The starting design was a nanobody (VHH) modelled against an addiction module antidote protein from Pseudomonadota, possibly a single domain of it. The structures and binding outcomes described here all come from computation, not from measurement.

Target sequence: MAKVELIPFDPAEELDTPEGIAEFLAAAFETGDSAYIVHAIGVAAKAKGMTDIAEKTGLNRQSLYRAFSEKGNPQLDTVIKVLSAFGVDLSAKLHQPENHHDSHPA

Starting nanobody: QVQLVESGGGLVQAGDSLRLSCAASGLTNRFWLLGWFRQAPGREREFVASISWFTGRIYGTDSVKGRFAISRDNAKNTMYLQMNSLKPEDTAVYYCAARDIVASSETYQYWGQGTQVTVSS

Predicted structure:
């Protein structure tokens, strides 16, 4: 029997609606983990298309890749611009400690 | 903490059916891929199928040629593998696994202990 290969996961198929993207980012925000959150925004941006996000925000595409990389620490203005390109608003939610980190990979 | 527990394995005859269950706990949101892997003695662990906890989309190969079907019940936090027309070459330990869609790793990070499926001719 030949070795079975994984079919590539495609974030674009999971994050194909503004509502889905908003739910995905809200779950990431609840972690309170800035690196995880930055990476989640990067995943959503890639699913939407980096060229499209760059066009909508007026930001350089290479700068977007860098800002939302593992080592990225984007300024709040950059985060708000990218969220706006998703059709997502920044908002605040009361912290609920029982959601903290339990399902987050170490 | 994510925990996965497989059940439903056993000894069956060629041509029989089995349904495996994977009870998942600690999934605090729906942004996970859950999958089935199997490992026959002396072979590498191989991917069977996965399902998105968010969309219900199925990812994987049709290497079992429509004989296996993956499904989920989000209310029970349980994934299933329906295995039909079983063959001796399906004999393996079957593992449930979970992967966070956001994580930078492309691998499944959480694994169950496995359930043995043995198909005799």
């Amino acid at each position: 029997m030949a070795k079975v290969e994984l079919i590539p996961f495609d974030p674009a198929e999971e994050l194909d609606t503004p509502e889905g993207i908003a739910e995905f980012l809200a779950a990431a925000f609840e972690t309170g983990d800035s690196a995880y959150i930055v990476h989640a925004i990067g995943v959503a941006a890639k699913a939407k298309g980096m060229t499209d996000i760059a066009e909508k925000t007026g930001l350089n595409r290479q700068s977007l890749y860098r800002a939302f990389s593992e080592k990225g620490n984007p300024q709040l203005d950059t985060v708000i611009k990218v969220l706006s390109a998703f059709g997502v608003d920044l908002s605040a939610k009361l912290h609920q400690p029982e959601n903290h980190h339990d399902s987050h990979p170490a | 903490q994510v925990q996965l527990v497989e059940s439903g394995g056993g000894l069956v005859q060629a041509g029989d059916s089995l349904r495996l269950s994977c009870a998942a706990s600690g999934l605090t949101n729906r942004f996970w891929l859950l999958g089935w892997f199997r490992q026959a003695p002396g072979r590498e662990r191989e991917f069977v199928a996965s399902i998105s906890w968010f969309t219900g989309r199925i990812y994987g190969t049709d290497s079992v040629k429509g004989r296996f079907a993956i499904s989920r019940d989000n209310a029970k936090n349980t994934m299933y593998l329906q295995m039909n027309s079983l063959k001796p070459e399906d004999t393996a330990v079957y593992y449930c696994a979970a992967r966070d869609i956001v994580a930078s790793s492309e691998t499944y990070q959480y694994w169950g202990q496995g359930t043995q499926v043995t198909v005799s001719s």

Residues are numbered sequentially along each chain, not by an antibody scheme. In CDR1, N29 and F31 lay against the target helix bearing E23, F24 and A27. In CDR2, S52, T55 and Y59 hydrogen-bonded to target E14, F54 rested on target G20, and R57 engaged target E13 and D16. In CDR3, D100, I101, V102 and S104 reached target F9, F24, Y36, H39, A40 and E70, while framework residues E46 and F47 touched target V4. All substitutions were in the nanobody, and each mutant was built on and compared with the current lead, initially this design.

Mutant 1 was L33S/I101L/Q109D. L33 had grazed target F9, I101 had packed against it, and Q109 had no stable contact. The modelled interface deteriorated, and no reliable pose emerged. A small polar serine may have been a poor neighbour for the target's phenyl ring, although the substitutions were not tested separately.

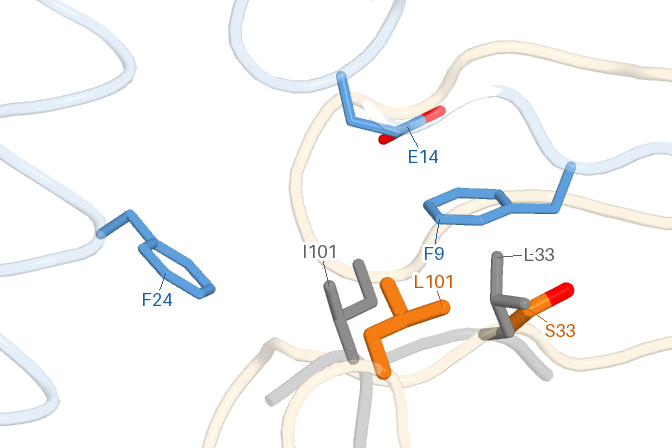
I101L and L33S near target F9, E14 and F24, with old side chains in gray, new ones in orange and target residues in blue. In every panel, a dashed line is a polar contact in that particular model; the text counts only contacts that most of the models share.

Mutant 2, T28V/Y59A/D100T, changed the non-contacting T28 and two residues that both hydrogen-bonded and packed, Y59 with target E14 and D100 with target Y36. It was predicted to diminish binding sharply and could not be placed with confidence. Removing an aromatic ring and a carboxylate together plausibly weakened separate parts of the interface.

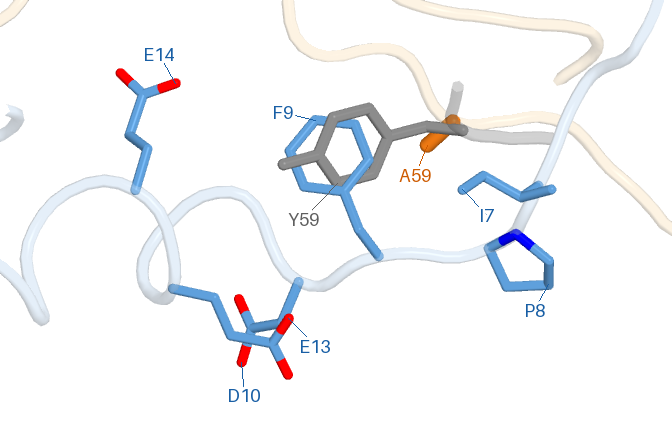
Y59A with target P8, F9, E13 and E14.

In mutant 3, L33N/S52K/Y59W, the replaced residues were the leucine beside target F9 and two hydrogen-bond partners of target E14. The combination was predicted to be severely damaging, with no dependable pose. Lysine complements glutamate in charge, but lysine and tryptophan may have needed more room than this site offered.

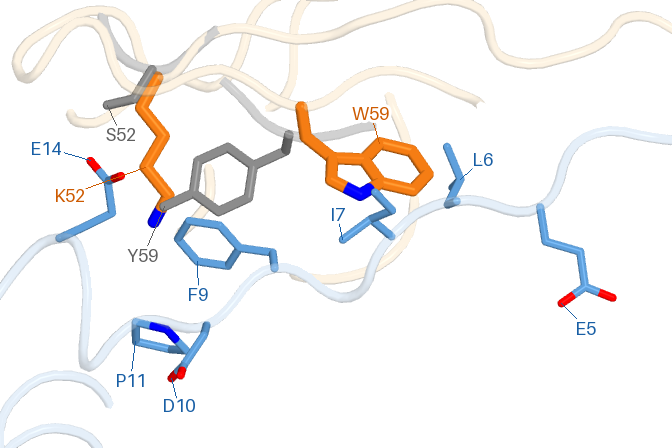
Y59W and S52K, overlaid on the earlier design's pose, near target I7, F9 and E14.

Mutant 4 carried R30Q/F31Y/Y110S. R30 had brushed target E23, F31 had packed on target E23, F24 and A27, and Y110 made no lasting contact. It underperformed in silico, and its placement was uncertain. One possibility is that the hydroxyl added at position 31 suited the largely nonpolar helix face poorly.

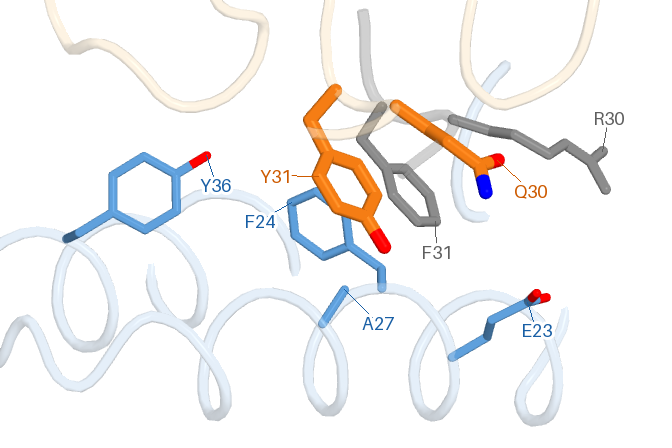
F31Y and R30Q beside target E23, F24, A27 and Y36.

Mutant 5, T28V/S52A/S104K, altered T28 again, along with the serines that hydrogen-bonded to target E14 (S52) and E70 (S104). These substitutions were expected to hurt, and the pose was unresolved. Alanine cannot replace the hydroxyl of S52, and a lysine near target E70 did not rescue the combination.

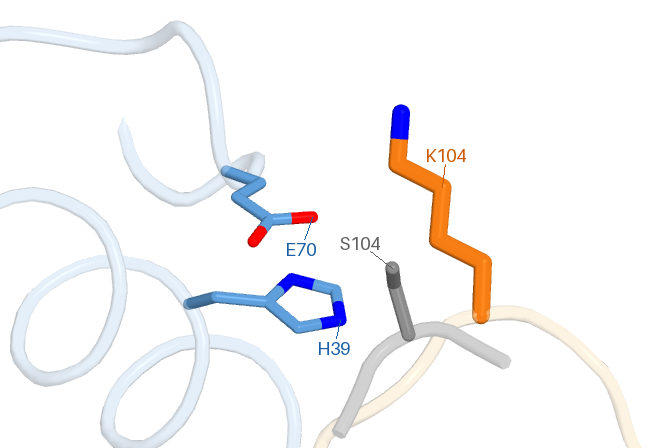
S104K with target H39 and E70.

Mutant 6 was G26S/Y59E/R99S. G26 had no steady partner, Y59 lay against target E14, and R99 lightly touched target F9. The modelled interface deteriorated, leaving no trustworthy pose. Adding a glutamate near target D10, E13 and E14 while removing an arginine may have been electrostatically unfavorable.

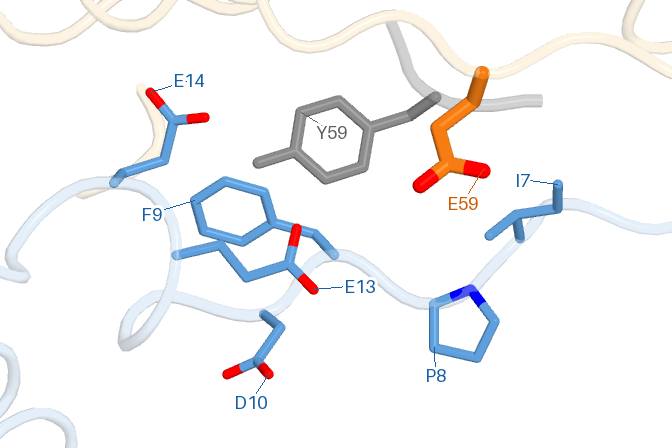
Y59E, overlaid on the earlier design's pose, near target D10, E13 and E14.

Mutant 7, F54Q/D100E/Y110L, replaced the ring resting on target G20, the aspartate bonded to target Y36, and the non-contacting Y110. It was predicted to diminish binding and gave no clear pose. Glutamine lacks a flat nonpolar face, and the longer glutamate might have misplaced the carboxylate that accepted the hydrogen bond.

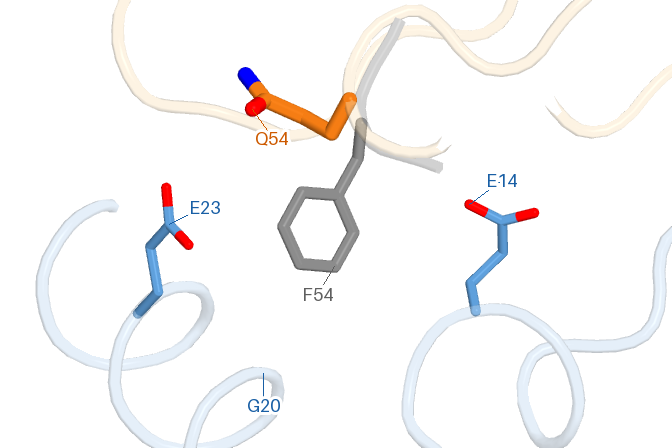
F54Q, overlaid on the earlier design's pose, with target E14, G20 and E23.

In mutant 8, F54I/Y59L/A103G, the original residues had met target G20, E14 and, marginally, H39, respectively. It underperformed badly in silico and was not reliably positioned. Both CDR2 replacements remained hydrophobic, which suggested that ring shape mattered, though glycine could also have loosened CDR3.

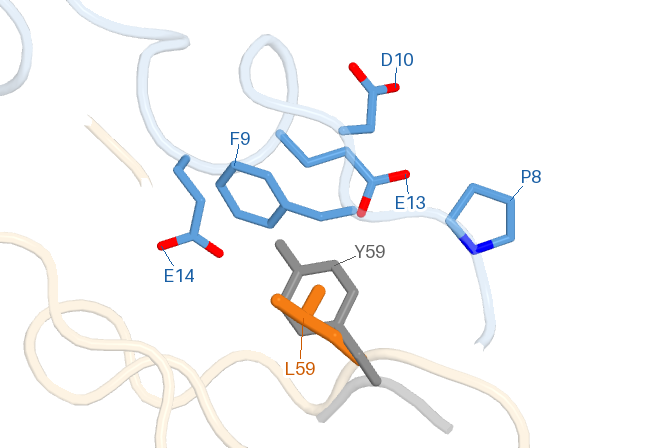
Y59L, overlaid on the earlier design's pose, beside target P8, F9 and E14.

Mutant 9, Y59F/D100T/Y110I, changed the hydrogen-bond partners of target E14 and Y36, together with Y110, which had no target partner. It was predicted to be damaging, but its contacts could be read. F59 packed on target F9 and F54 gained target L15, whereas T100 and I110 made no steady contact and V102 lost target A40. The weakened CDR3 contacts offered a plausible explanation, so the result could not be assigned to Y59F.

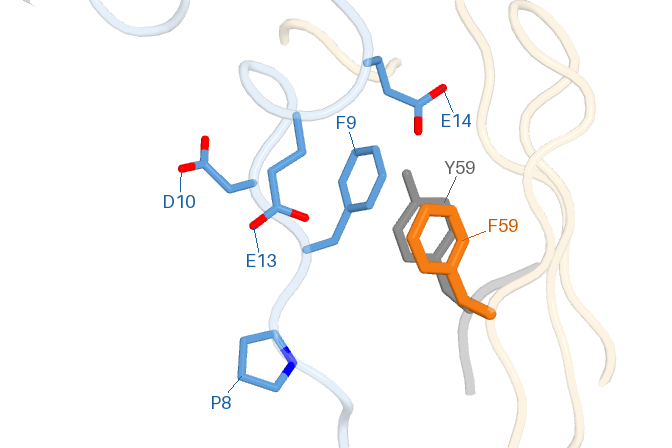
Y59F with target P8, F9, E13 and E14.

Mutant 10 combined L33P/F54I/Y59R, at residues that had grazed target F9, rested on target G20 and bonded to target E14, respectively. It was expected to hurt, and no convincing pose was found. Proline may have distorted the backbone, and any attraction between arginine and the acidic target surface was apparently insufficient.

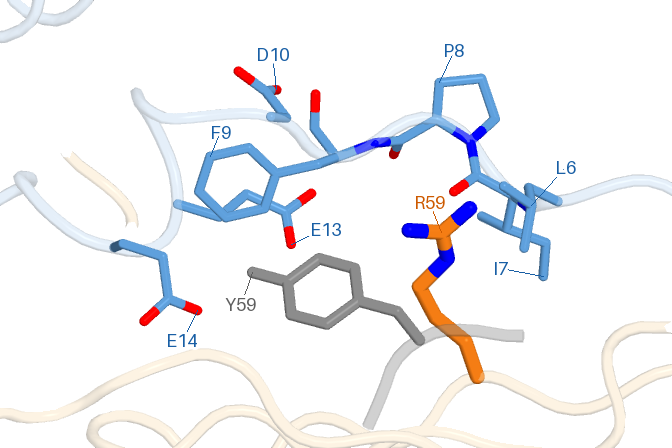
Y59R, overlaid on the earlier design's pose, near target F9, D10, E13 and E14.

Mutant 11 was T28Y/I101L/S104L. T28 had no stable contact, I101 packed on target F9, and S104 bonded to target E70. The substitutions were predicted to be tolerated, with essentially no net change, and were not carried forward. Y28 remained unengaged, L101 kept the contact with target F9, and L104 packed on target H39. The bond to target E70 thus seemed replaceable, and I101L became a less likely cause of the decline in mutant 1.

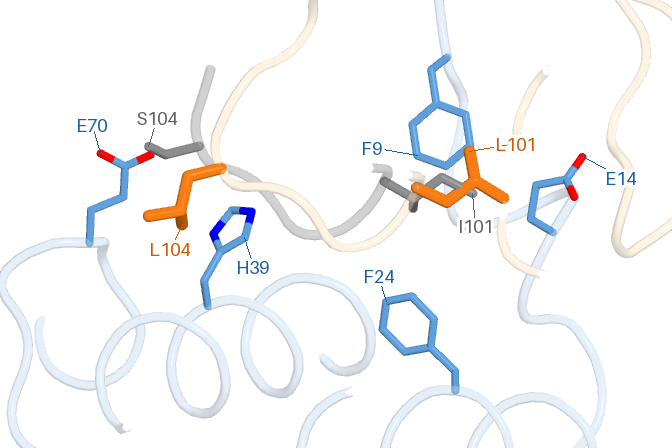
I101L and S104L with target F9, F24, H39 and E70.

Mutant 12, T28N/T55E/Y59F, paired another change at T28 with replacement of two residues that packed against and bonded to target E14. The modelled interface deteriorated, and the pose was indeterminate. T55E put a negative charge where a hydroxyl had met the target carboxylate, making repulsion a reasonable suspect.

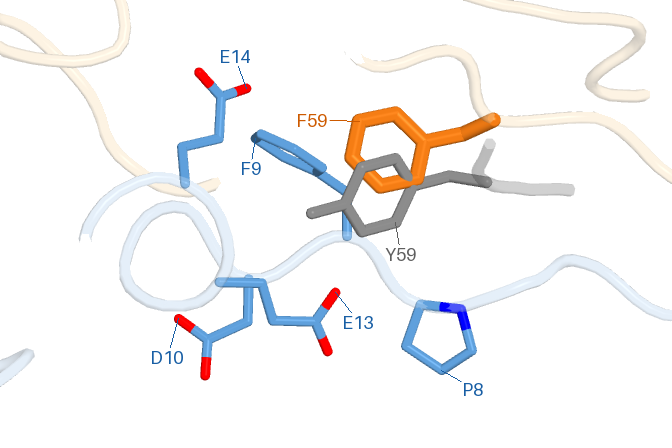
Y59F beside target P8, F9, D10 and E14.

Mutant 13 carried S52R/V102L/S104P. The serines had bonded to target E14 and E70, while V102 packed among target F24, Y36 and A40 and made a backbone hydrogen bond to target H39. It underperformed in silico without settling into a credible pose. The larger residues may have crowded closely fitted sites, and proline could have reshaped CDR3.

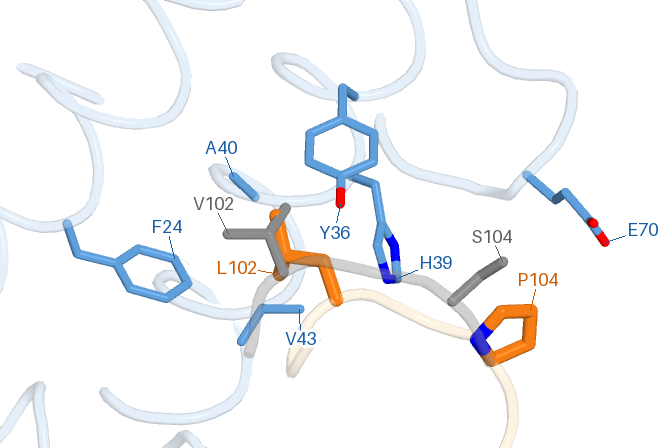
V102L and S104P among target F24, Y36, H39, A40 and E70.

Mutant 14 was N29T/R30G/Y110G. N29 had packed on target A27, R30 had skimmed target E23, and Y110 had no steady contact. The combination was predicted to boost binding and became the current lead. The pose shifted, with T29 packing on target T31 and G30 just reaching target Y36. F31 left target E23 but gained packing on target A28 and Y36 and a backbone hydrogen bond to the latter, while F54 left target G20. Glycine at position 30 may have let CDR1 settle more closely against the helices, but no substitution was isolated.

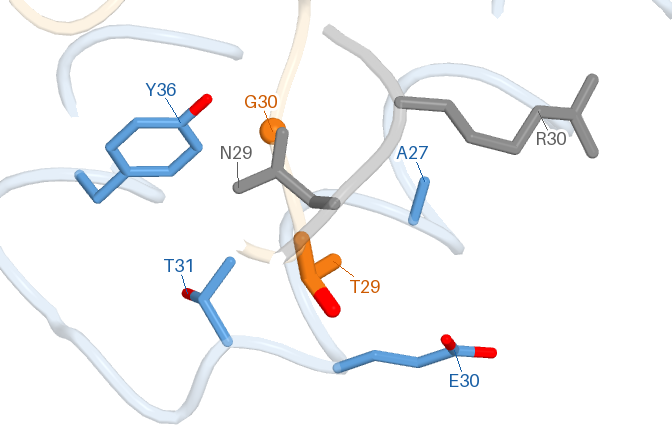
N29T and R30G near target A27, E30, T31 and Y36, with the old binder overlaid on the new pose.

Mutant 15 introduced L33F/F54I/T107I. In the new lead, L33 packed on target I7 and F9, F54 packed on target E23 and F24, and T107 grazed target L6. These substitutions were predicted to diminish binding. The pose moved again, with F33 meeting target F9 and E14, and I54 and I107 making no stable contact. Y59 gained target F9 and I101 gained target F24, but F31 lost target A27, A28 and Y36. The bulkier residue 33, the missing ring at 54, or both may have displaced CDR1.

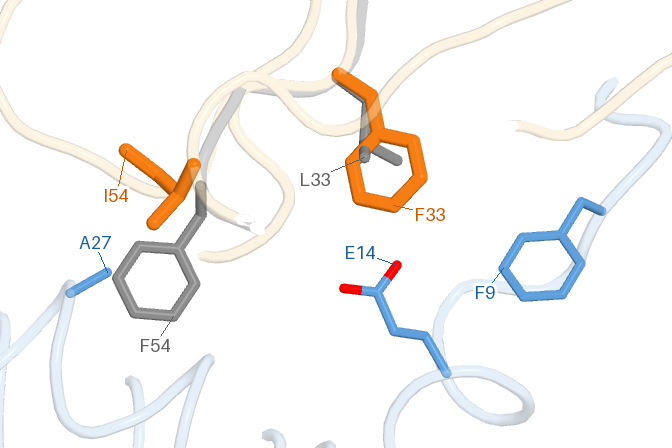
F54I and L33F with target F9, E14 and A27, the old binder overlaid on the new pose.

Mutant 16 was F31K/R57K/A97W. F31 had sat among target F24, A27, A28 and Y36, R57 had bonded to the backbone of target E13 and packed on E13 and E14, and A97 had brushed target I7. The modelled interface deteriorated greatly, and no reliable pose remained. A charge in the nonpolar patch was probably costly, as might have been the bulk of tryptophan or the loss of the guanidinium group.

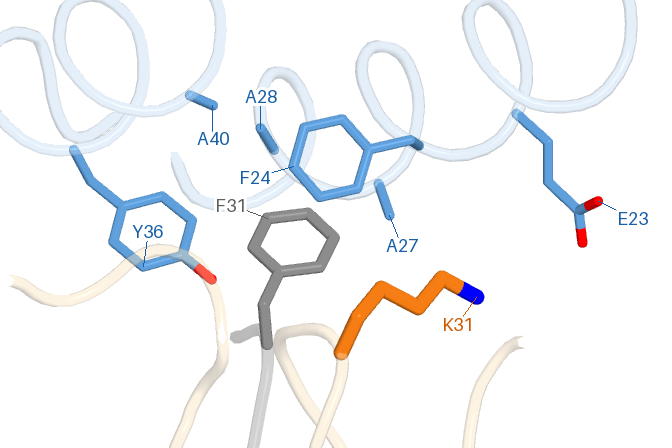
F31K among target F24, A27, A28 and Y36.

Mutant 17, F54Y/T55M/Y59G, altered the ring on target E23 and F24 and two hydrogen-bond donors to target E14. It was expected to hurt considerably and could not be confidently placed. Neither methionine nor glycine offers a side-chain donor, so target E14 presumably lost much of its support as the ring at 59 also disappeared.

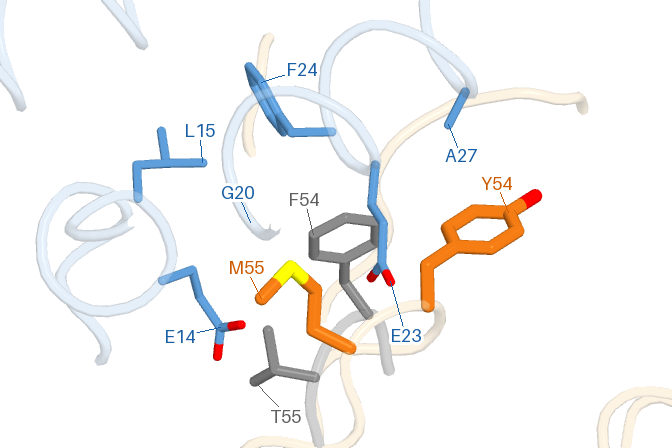
F54Y and T55M near target E14, G20, E23 and F24.

In mutant 18, F31N/S50G/V102I, the replaced residues were F31, on target F24, A27, A28 and Y36; S50, on target I7; and V102, on target F24, Y36, H39 and A40. It was predicted to be highly damaging, and the pose was uncertain. A polar amide at 31 and an extra carbon at 102 may both have disturbed packing around target F24 and Y36.

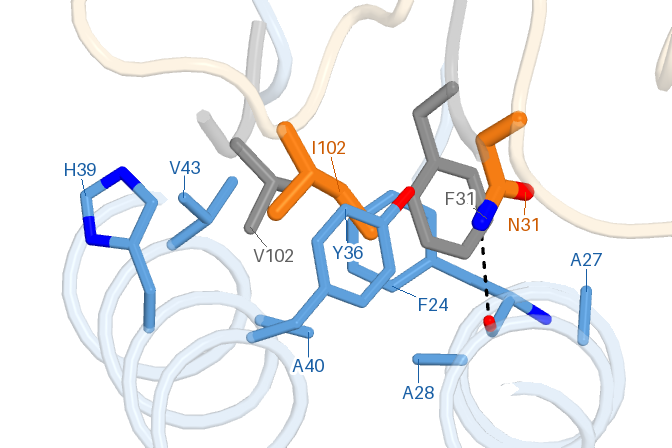
V102I and F31N with target F24, A28, Y36, H39 and A40.

Mutant 19 was F31V/Y59F/Y108I. F31 had occupied the patch between target F24 and Y36, Y59 had bonded to target E14, and Y108 had packed on target V4, L6 and I7 while hydrogen-bonding to the backbone of target E5, L6 and I7. It outperformed the current lead by a wide margin in silico and replaced it. V31 preserved the packing and backbone bond of F31, F59 packed on target P8, and I108 retained only target I7. R45 formed a salt bridge with target E5, W111 packed on that same residue, and I101 gained target F24. Packing was lost between T29 and target T31, F47 and target E5, and T55 and target E14. Position 31 therefore appeared to need a nonpolar side chain but not a ring, and the hydroxyl at 59 was dispensable here. The smaller residue 108 may have let the target's N-terminal segment settle differently on the framework, although the contacts did not fully explain so large a gain.

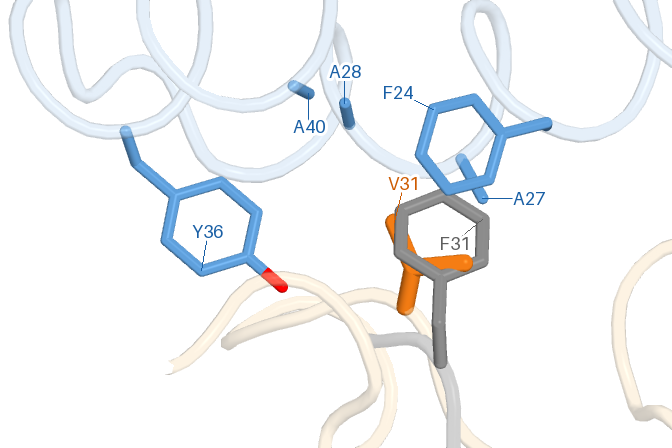
F31V among target F24, A27, A28, Y36 and A40.

Mutant 19 was the best design overall, carrying N29T/R30G/F31V/Y59F/Y108I/Y110G. It was predicted to bind far better than the starting design, with moderate confidence in the modelled interface.

Final nanobody: QVQLVESGGGLVQAGDSLRLSCAASGLTTGVWLLGWFRQAPGREREFVASISWFTGRIFGTDSVKGRFAISRDNAKNTMYLQMNSLKPEDTAVYYCAARDIVASSETIQGWGQGTQVTVSS

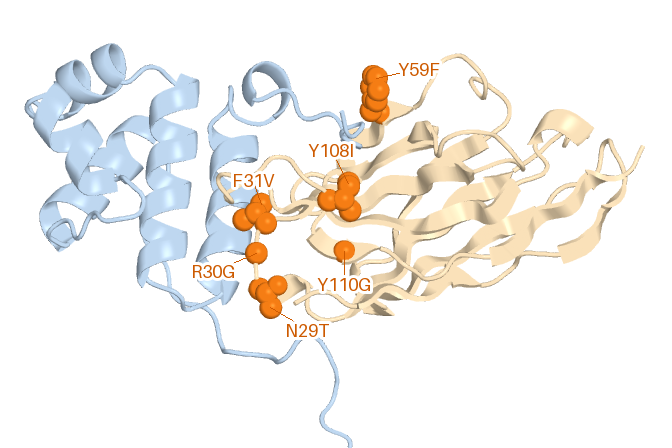
The whole final complex, with the target in pale blue, the binder in pale orange and side chains differing from the start as orange spheres.

Taken together, the predictions favored a binder covering three regions of the target, with the caveat that substitutions were always assessed in groups. The helical patch of target F24, A27, A28, Y36, H39 and A40 was best served by compact nonpolar residues, namely V31, V102 and isoleucine or leucine at 101. Alongside these, F54 lay on target E23 and F24, and D100 hydrogen-bonded to target Y36. Target E14 was suited by the short hydroxyl side chains of S52 and T55, with R57 bonding to the neighbouring backbone of target E13. The target's N-terminal loop took hydrophobic packing on I7, P8 and F9 from L33, F37, F47, F59 and I108, a backbone hydrogen bond from R99, and salt bridges from E44 to target K3 and R45 to target E5.

The predictions also favored a design with glycine at 30 and 110, though neither was shown to be individually responsible. They argued against polar or charged side chains at 31, enlarging V102, replacing L33, S52, F54, T55 or D100 with the residues tried, adding negative charge near target E14, and any residue tested at 59 other than tyrosine or phenylalanine.